# Mutating a minibinder against a Cytophagales DUF695 domain-containing protein

Target sequence: MSLISAKNFISLWKSVFNPDLLKEESLLSKYLNSNLWTHYIFKESDIINRIKETFDLRYRAEEYKIDAAFAPNKNLSEISSLVPSDEFFPPCYSIILEHENNIKDCWREMSKLTHYKARLKVLVCYKDYDESISEEGITNRYLKDFEAIVRESNTHYCENPETEYLMIIGQRNKEGLNWRIDSFSVK

Starting 68-residue minibinder: NPKMAELRALRREYQELKAEHDQIVADNRGRLDEPDVIRALLDVRREASRVGDRAQEVFWELREEAAQ

This is the structural model for those sequences.
């Protein structure tokens, strides 16, 4: 069992998703169709099981319009007689994850992450690059957009300073799908 | 403001390219792994990426001008 952190999540993510995975045309065709690619990530890859096992968490799919949520193994039915024991009602989320296939379309997911309480908030998105264009400046501007959304949210409601935001960007070009990583705390 | 007009035009072009991508997917259900379909989707994504990146650039230029 590993400590819940952006660093440990990054290591896990990279251990599951090889930079060369889109060289297989069947996976490339899924990547090019958002529904198939999201299904591959959450249903066909091992990532959900690896998160559950690594952090000792219980998975909740599409709960409260969150793509993937991971909660402590504690049911509120153990705390309150009002909570039914035949379903899992966790006290909180430890990790929440939003997945959007195109970085230019993920502003709603960015905003959603600011609305929920969690120790680690993960946004996974993707950007196709032309080999003839500098990627550093372009990617940095998208990262600044995400930070701006989070900072604006914090001017209205201060978040726990220990909460980590993690942005994982799949940078696709002819050489592969390279994972660009940026993380920050609210403070 | 000519940069605002450019930004609006770029955003409109991006939406048109996104709609084209969606149409290719809809027209080719069941054969999305075929080379001609993959190539068509990649071409549209390349153009959408260029347009979107230019729109982002124009947006930041407008922000910088407003801060002066």
């Amino acid at each position: 069992m590993s400590l819940i952190s952006a660093k440990n999540f990054i290591s896990l993510w990279k251990s599951v998703f090889n930079p060369d995975l889109l060289k297989e045309e069947s996976l490339l065709s899924k990547y090019l169709n958002s529904n198939l690619w999201t299904h591959y990530i959450f249903k066909e890859s091992d990532i959900i099981n690896r998160i559950k096992e690594t952090f000792d968490l219980r998975y909740r799919a599409e709960e409260y319009k969150i793509d993937a949520a991971f909660a402590p193994n504690k049911n509120l039915s153990e705390i309150s007689s009002l909570v039914p024991s035949d379903e899992f009602f966790p006290p909180c989320y430890s990790i929440i994850l939003e997945h959007e296939n195109n970085i230019k379309d993920c502003w709603r997911e960015m905003s959603k992450l600011t609305h929920y309480k969690a120790r680690l908030k993960v946004l996974v998105c993707y950007k196709d690059y032309d080999e003839s264009i500098s990627e550093e400046g372009i990617t940095n501007r998208y990262l600044k957009d995400f930070e701006a959304i989070v900072r604006e949210s914090n001017t209205h409601y201060c978040e726990n300073p220990e909460t980590e935001y993690l942005m994982i960007i799949g940078q696709r070009n002819k050489e592969g799908l390279n994972w660009r990583i940026d993380s920050f705390s609210v403070k | 403001n000519p940069k605002m007009a450019e930004l609006r035009a770029l955003r409109r072009e991006y939406q048109e390219l996104k709609a084209e991508h969606d149409q290719i997917v809809a027209d080719n259900r069941g054969r999305l792994d075929e080379p001609d379909v993959i190539r068509a989707l990649l071409d549209v994504r390349r153009e959408a990426s260029r347009v979107g990146d230019r729109a982002q650039e124009v947006f930041w230029e407008l922000r910088e001008e407003a801060a002066q």

The binder laid two helices and their connecting loop against the DUF695 domain-containing protein. At one end of the site, target Leu32 offered a hydrophobic surface beside Ser29 and Asn33. The target's charged Lys104, Lys127 and Asp128 occupied the middle, and its helix bearing Arg141, Tyr142 and Asp145 formed the other end.

All structures and binding outcomes here were predicted in silico, not measured. Each mutant was compared with its parent, the best design up to that point.

## Ser49Gln

The first mutant had glutamine in place of Ser49, a second-helix residue that hydrogen-bonded to target Lys127 and the backbone of target Asp128. Our model suggested that the mutation enhanced recognition of the target, and it was carried forward.

Gln49 kept the backbone bond and packed against both residues. Its longer side chain probably filled the space better while still suiting the polar surroundings.

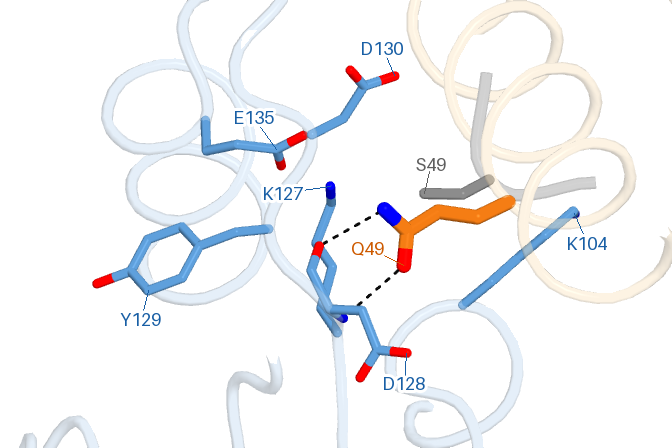
Glutamine in place of Ser49 near target Lys127 and Asp128, with the old side chain gray, the new one orange and target residues blue. Here and below, any dashes link polar atoms that lie close in one sampled model; the text counts only contacts that most of the models share.

## Tyr14Glu and Leu41Tyr

Next came glutamate in place of Tyr14 and tyrosine in place of Leu41. From the first helix, Tyr14 had packed against target Lys104 and hydrogen-bonded to target Asn102 and Asp105, while Leu41 met target Leu32 from the second. This binder was expected to bind less avidly than the parent, which was retained.

Glu14 formed a salt bridge with target Lys104, and Tyr41 added a hydrogen bond to target Arg172. However, the binder shifted, and its His21 and Leu42 lost their hold on target Leu32. Those losses may have outweighed the new polar contacts.

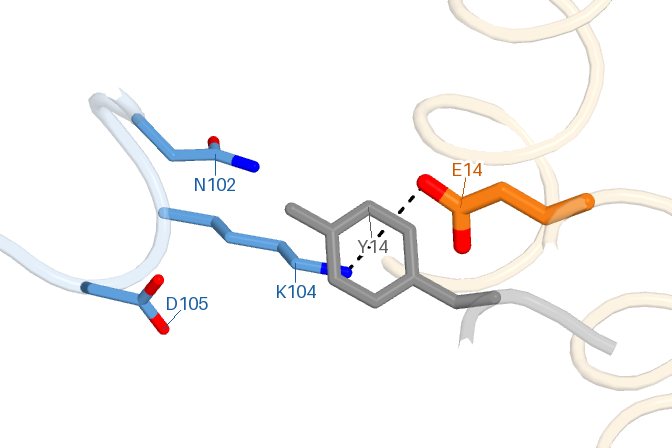
Glutamate in place of Tyr14, beside target Asn102, Lys104 and Asp105.

## Val25Leu and Asp33Glu

This mutant carried leucine in place of Val25 in the first helix and glutamate in place of Asp33 in the loop. The valine had only grazed target Asn33, and the aspartate target Glu25, Ser26 and Ser29. Engineered into the parent, the pair tightened predicted binding, and both were kept.

Leu25 now rested against target Asn33, and Glu33 against target Ser26. An extra carbon apparently gave each more reach without altering its character, though their contributions were not separated.

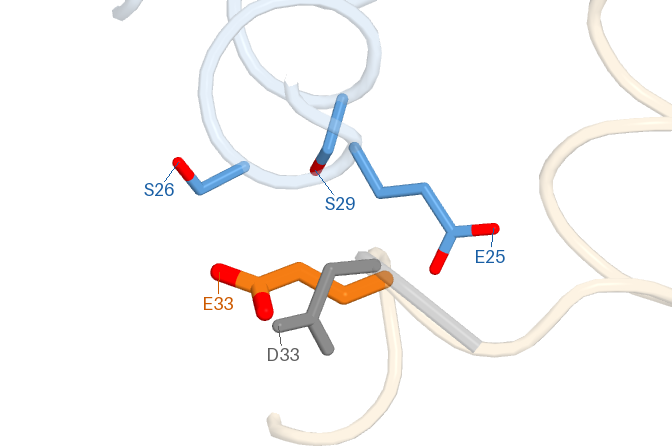
Glutamate in place of Asp33, beside target Glu25, Ser26 and Ser29.

## His21Tyr, Leu32Gly, Ile38Val and Arg45Lys

The binder received tyrosine in place of His21, glycine in place of its own Leu32, valine in place of Ile38 and lysine in place of Arg45. In that order, the old residues had contacted the target's Leu32 backbone, Ser29, Leu28, and both Tyr31 and Asp128. The model indicated enhanced recognition, making this mutant the new parent.

Tyr21 kept the backbone hydrogen bond and also packed against target Leu32. Gly32 and Val38 made little contact, and Lys45 lay against target Asp128 without the former salt bridge. The larger ring may have helped, but no single mutation could be credited.

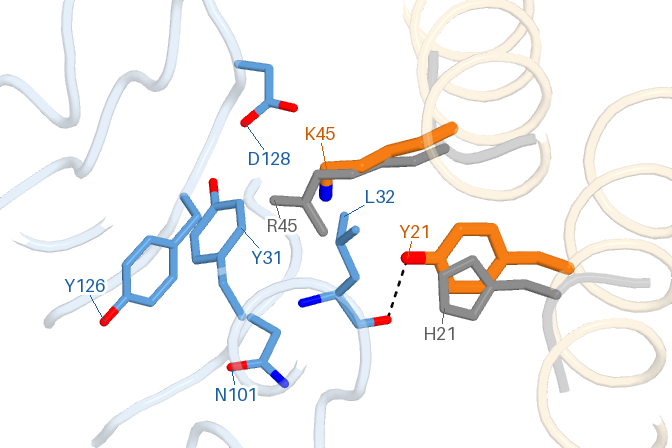
Lysine in place of Arg45 and tyrosine in place of His21, with target Tyr31, Leu32 and Asp128.

## Met4Arg and Gln56Asp

Arginine went in place of Met4, which had no lasting target contact, and aspartate in place of Gln56, which hydrogen-bonded to target Lys104 and leaned on target Tyr142 from the second helix. The mutant was predicted to bind about as avidly as the parent and was not adopted.

Arg4 stayed unengaged. Asp56 made a salt bridge with target Lys104 and a hydrogen bond to target Tyr142, but binder Asp53 lost its bond to that tyrosine, suggesting an even trade.

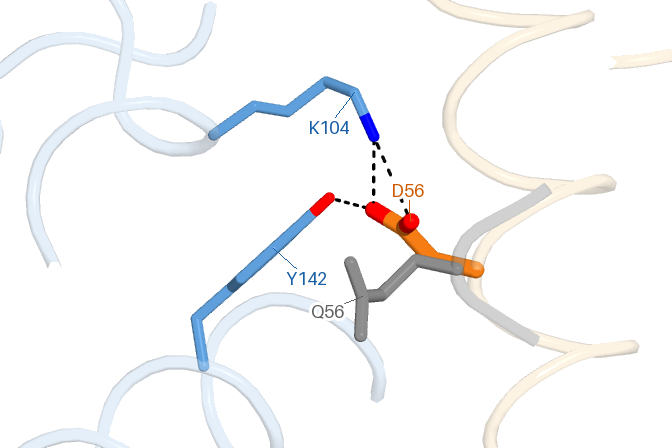
Aspartate in place of Gln56, with target Lys104 and Tyr142.

## Glu33Asp, Lys45Ala, Gln49Ser and Trp60Asp

Here aspartate stood in place of Glu33, alanine in place of Lys45, serine in place of Gln49 and aspartate in place of Trp60. The old residues had spanned the site, from target Glu25 and Ser26 through Lys127 and Asp128 to Arg141, Tyr142 and Asp145. Together the mutations greatly loosened modelled binding and were discarded.

The binder adopted a different pose, with Ala45 against target Ser11 and Leu12 and Asp60 lacking a steady partner. Shortening side chains all along the interface probably left too little to hold the original arrangement.

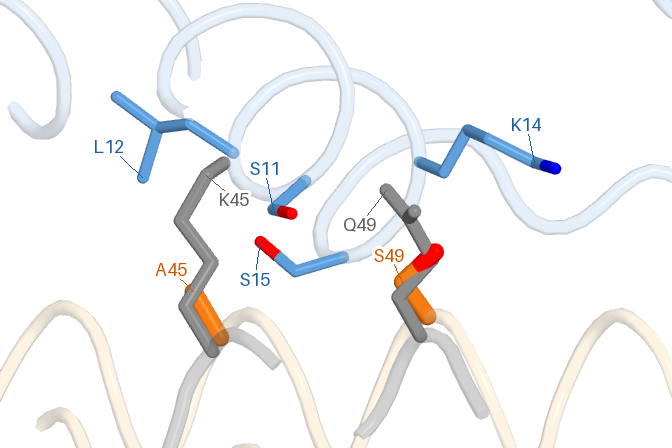
Serine in place of Gln49 and alanine in place of Lys45 near target Ser11, Leu12 and Lys14, with the parent laid onto the new pose.

## Glu6Arg and Glu20Arg

The first helix took arginine in place of both Glu6 and Glu20, neither of which consistently touched the target. Our model suggested that recognition was essentially unaffected, and the parent stayed.

The arginines found no partners either, which likely explained why reversing these charges mattered so little.

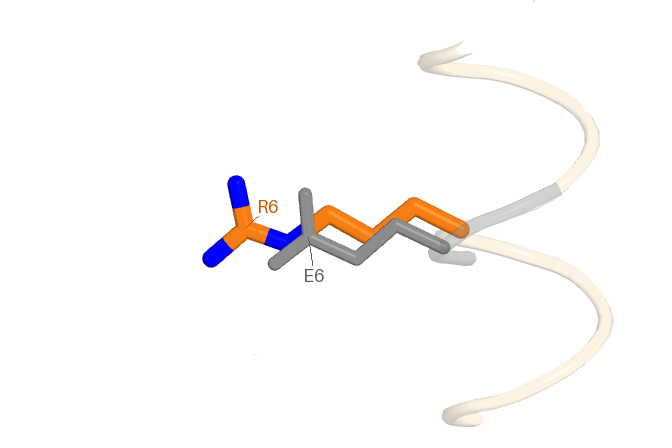
Arginine in place of Glu6, with no target residue near enough to draw.

## Glu57Asp and Phe59Gly

The second helix took aspartate in place of Glu57, which brushed target Ile138, and glycine in place of Phe59, which lay outside the interface. This binder was expected to bind about as avidly as the parent, and neither mutation was kept.

Asp57 still only skimmed target Ile138, and Gly59 made no steady contact. The main interface appeared little disturbed.

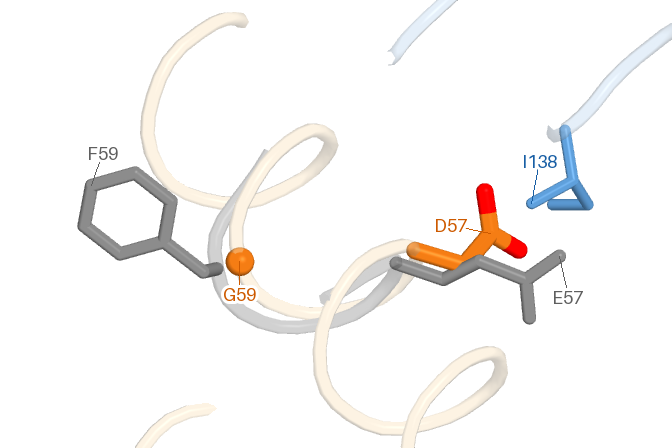
Aspartate in place of Glu57 and glycine in place of Phe59, with target Ile138.

## Lys18Asp, Tyr21Lys, Leu41Ala and Arg63Tyr

This mutant had aspartate in place of Lys18, lysine in place of Tyr21, alanine in place of Leu41 and tyrosine in place of Arg63. Lys18 had scarcely reached target Asp105, Tyr21 and Leu41 had pressed on target Leu32, and Arg63 had formed a salt bridge with target Asp145. In the parent, the set sharply loosened predicted binding and was dropped.

Lys21 kept the backbone hydrogen bond, but neither it nor Ala41 packed against target Leu32, and Tyr63 found no partner. Losing hydrophobic cover and the salt bridge plausibly both contributed.

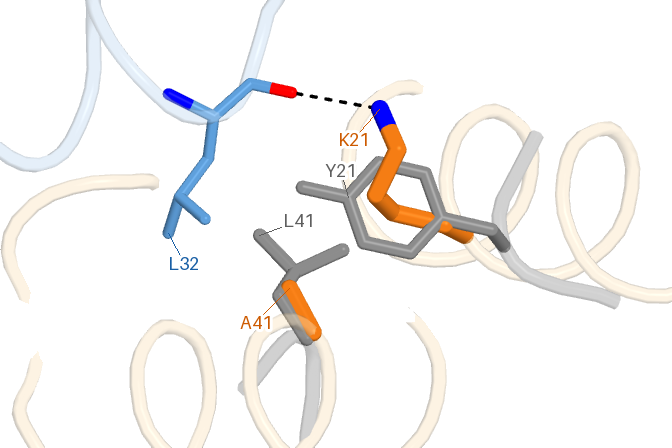
Lysine in place of Tyr21 and alanine in place of Leu41, around target Leu32.

## Leu42Pro, Gln56Met, Glu57Lys and Glu64Gln

The second helix received proline in place of Leu42, methionine in place of Gln56, lysine in place of Glu57 and glutamine in place of Glu64. On the target, these had respectively met Leu32, engaged Lys104 and Tyr142, grazed Ile138 and paired with Arg141. The model suggested severely hindered recognition, so the parent stood.

The mutant could not be placed reliably, leaving no contacts to interpret. Proline lacks the backbone amide hydrogen that a helix relies on and was one plausible cause.

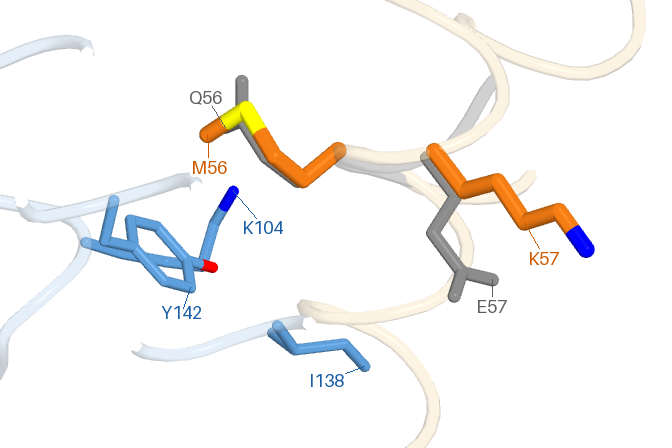
Methionine in place of Gln56 and lysine in place of Glu57, laid onto the parent's pose near target Lys104, Ile138 and Tyr142.

## Leu7Phe and Glu57Asp

Phenylalanine in place of Leu7, a first-helix residue off the interface, accompanied aspartate in place of Glu57, at the edge of target Ile138. The mutant was computed to bind less avidly than the parent and was set aside.

Phe7 remained unengaged. Asp57 gained a salt bridge with target Arg141, but binder Trp60 no longer packed against target Tyr142, possibly a poor exchange.

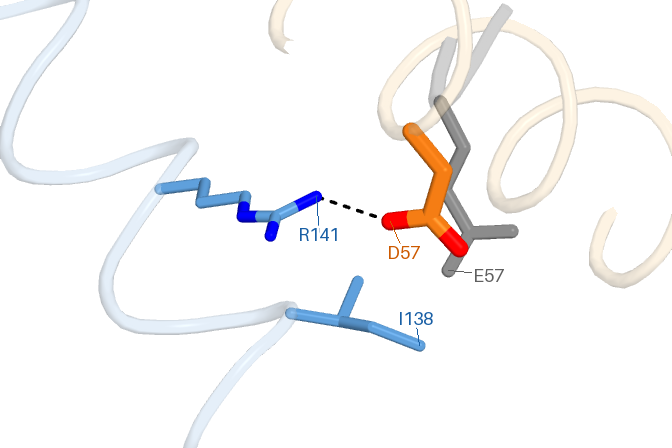
Aspartate in place of Glu57, with target Ile138 and Arg141.

## Leu42Ala

The sole mutation here was alanine in place of Leu42, which sat against target Leu32. Engineered into the parent, it loosened predicted binding by a wide margin and was rejected.

Ala42 still touched that leucine, while binder Glu33 and Lys45 lost their packing against target Glu25 and Asp128, respectively. Leucine's bulk probably buried more hydrophobic surface and helped seat the helix.

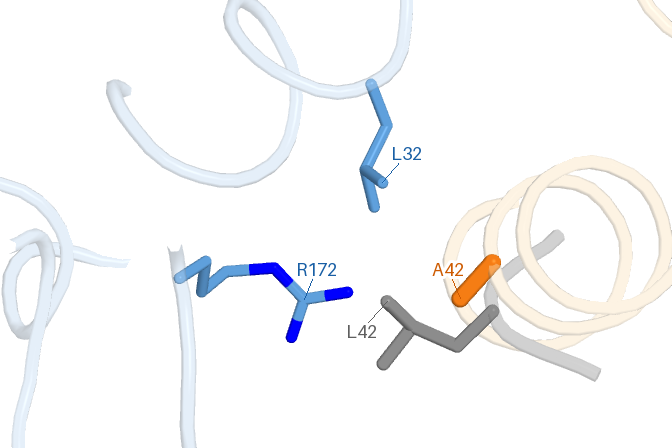
Alanine in place of Leu42, near target Leu32 and Arg172.

## Glu57Asp

Aspartate in place of Glu57, which lightly touched target Ile138, was then tested alone. Our model suggested that it hindered recognition, and the parent kept its glutamate.

Asp57 again paired with target Arg141, while binder Trp60 lost contacts with target Tyr142 and Asp145. That disturbance may have been the cost, since it was absent when Asp57 was tolerated alongside Gly59. The contacts did not explain why that combination differed.

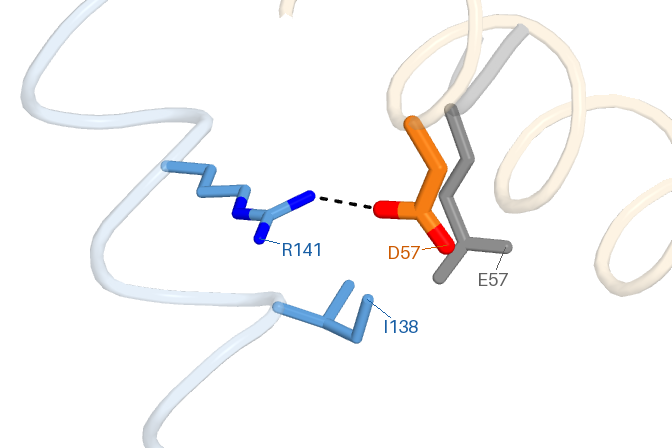
Aspartate in place of Glu57, beside target Ile138 and Arg141.

## Leu25Ala, Glu33Asp, Leu41Arg and Gln49Leu

This mutant combined alanine in place of Leu25, aspartate in place of Glu33, arginine in place of Leu41 and leucine in place of Gln49. Their respective target partners had been Asn33, Glu25 with Ser26, Leu32, and Lys127 with Asp128. It was expected to bind far less avidly than the parent and went no further.

No dependable pose emerged. Putting a charge against target Leu32 and removing the hydrogen-bonding amide of binder Gln49 were both possible liabilities.

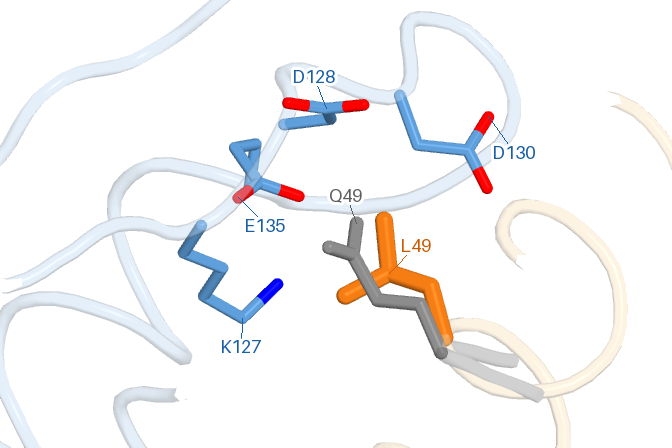
Leucine in place of Gln49, laid onto the parent's pose near target Lys127, Asp128, Asp130 and Glu135.

## Leu25Asp, Gly32Pro, Val38Ile and Leu41Ser

The binder took aspartate in place of Leu25, proline in place of Gly32, isoleucine in place of Val38 and serine in place of Leu41. The leucines had packed against target Asn33 and Leu32, while the other two made only glancing contact. These mutations greatly loosened computed binding, leaving the parent unchanged.

The binder's placement was again uncertain. Swapping leucines for small polar residues may have undermined packing, and proline may have constrained the loop.

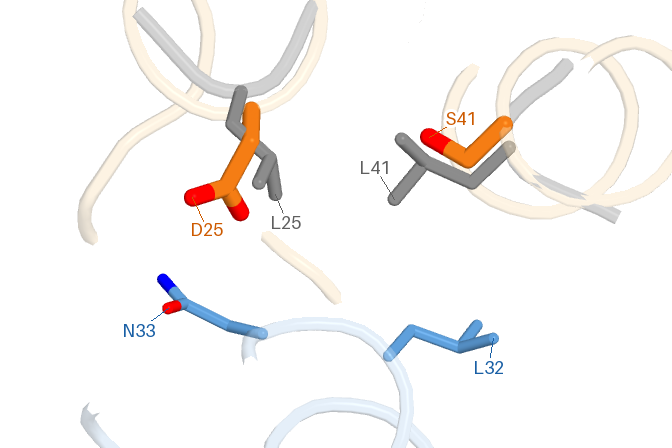
Aspartate in place of Leu25 and serine in place of Leu41, laid onto the parent's pose beside target Leu32 and Asn33.

## Gln56Asp

This mutant isolated aspartate in place of Gln56, the neighbor of target Lys104 and Tyr142. The model suggested little effect on recognition, so glutamine remained.

Asp56 again formed a salt bridge to the lysine and a hydrogen bond to the tyrosine, apparently worth about as much as glutamine's contacts.

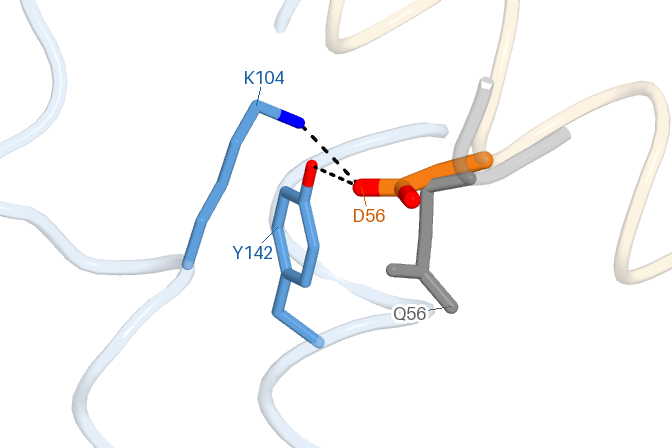
Aspartate in place of Gln56, beside target Lys104 and Tyr142.

## The resulting design and the target's preferences

The best design overall: NPKMAELRALRREYQELKAEYDQILADNRGRGEEPDVVRALLDVKREAQRVGDRAQEVFWELREEAAQ

It carried Tyr21, Leu25, Gly32, Glu33, Val38, Lys45 and Gln49. Its predicted binding was far better than that of the starting design, and its interface was modelled with confidence.

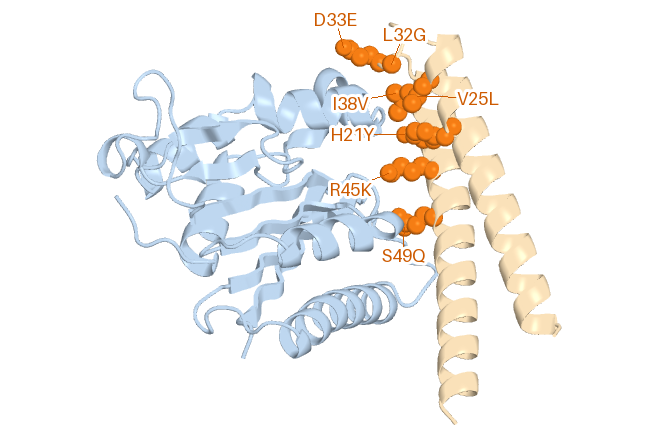
The final complex, with the target pale blue, the binder pale orange and side chains that differ from the start as orange spheres.

The predictions favored bulky hydrophobic cover for target Leu32, supplied by binder Tyr21, Leu41 and Leu42, with the clearest evidence for Leu42. Nearby, they favored the longer Leu25 and Glu33, tested as a pair. In the charged middle, the one isolated gain was Gln49, a polar side chain long enough to pack while hydrogen-bonding to the target backbone. Binder Tyr14 against target Lys104, Asp53 paired with target Lys127, and the aromatic Trp60 against target Arg141 and Tyr142 also supported the modelled interface, with salt bridges from binder Arg63 and Glu64 at its end.

Binder position 56 accepted glutamine or aspartate, and arginines at 4, 6 and 20 made little difference. The predictions argued against alanine at 42, aspartate alone at 57, and combinations that replaced Leu41, introduced proline or shortened several contact residues at once. A new salt bridge was not enough to improve predicted binding when existing packing was lost with it.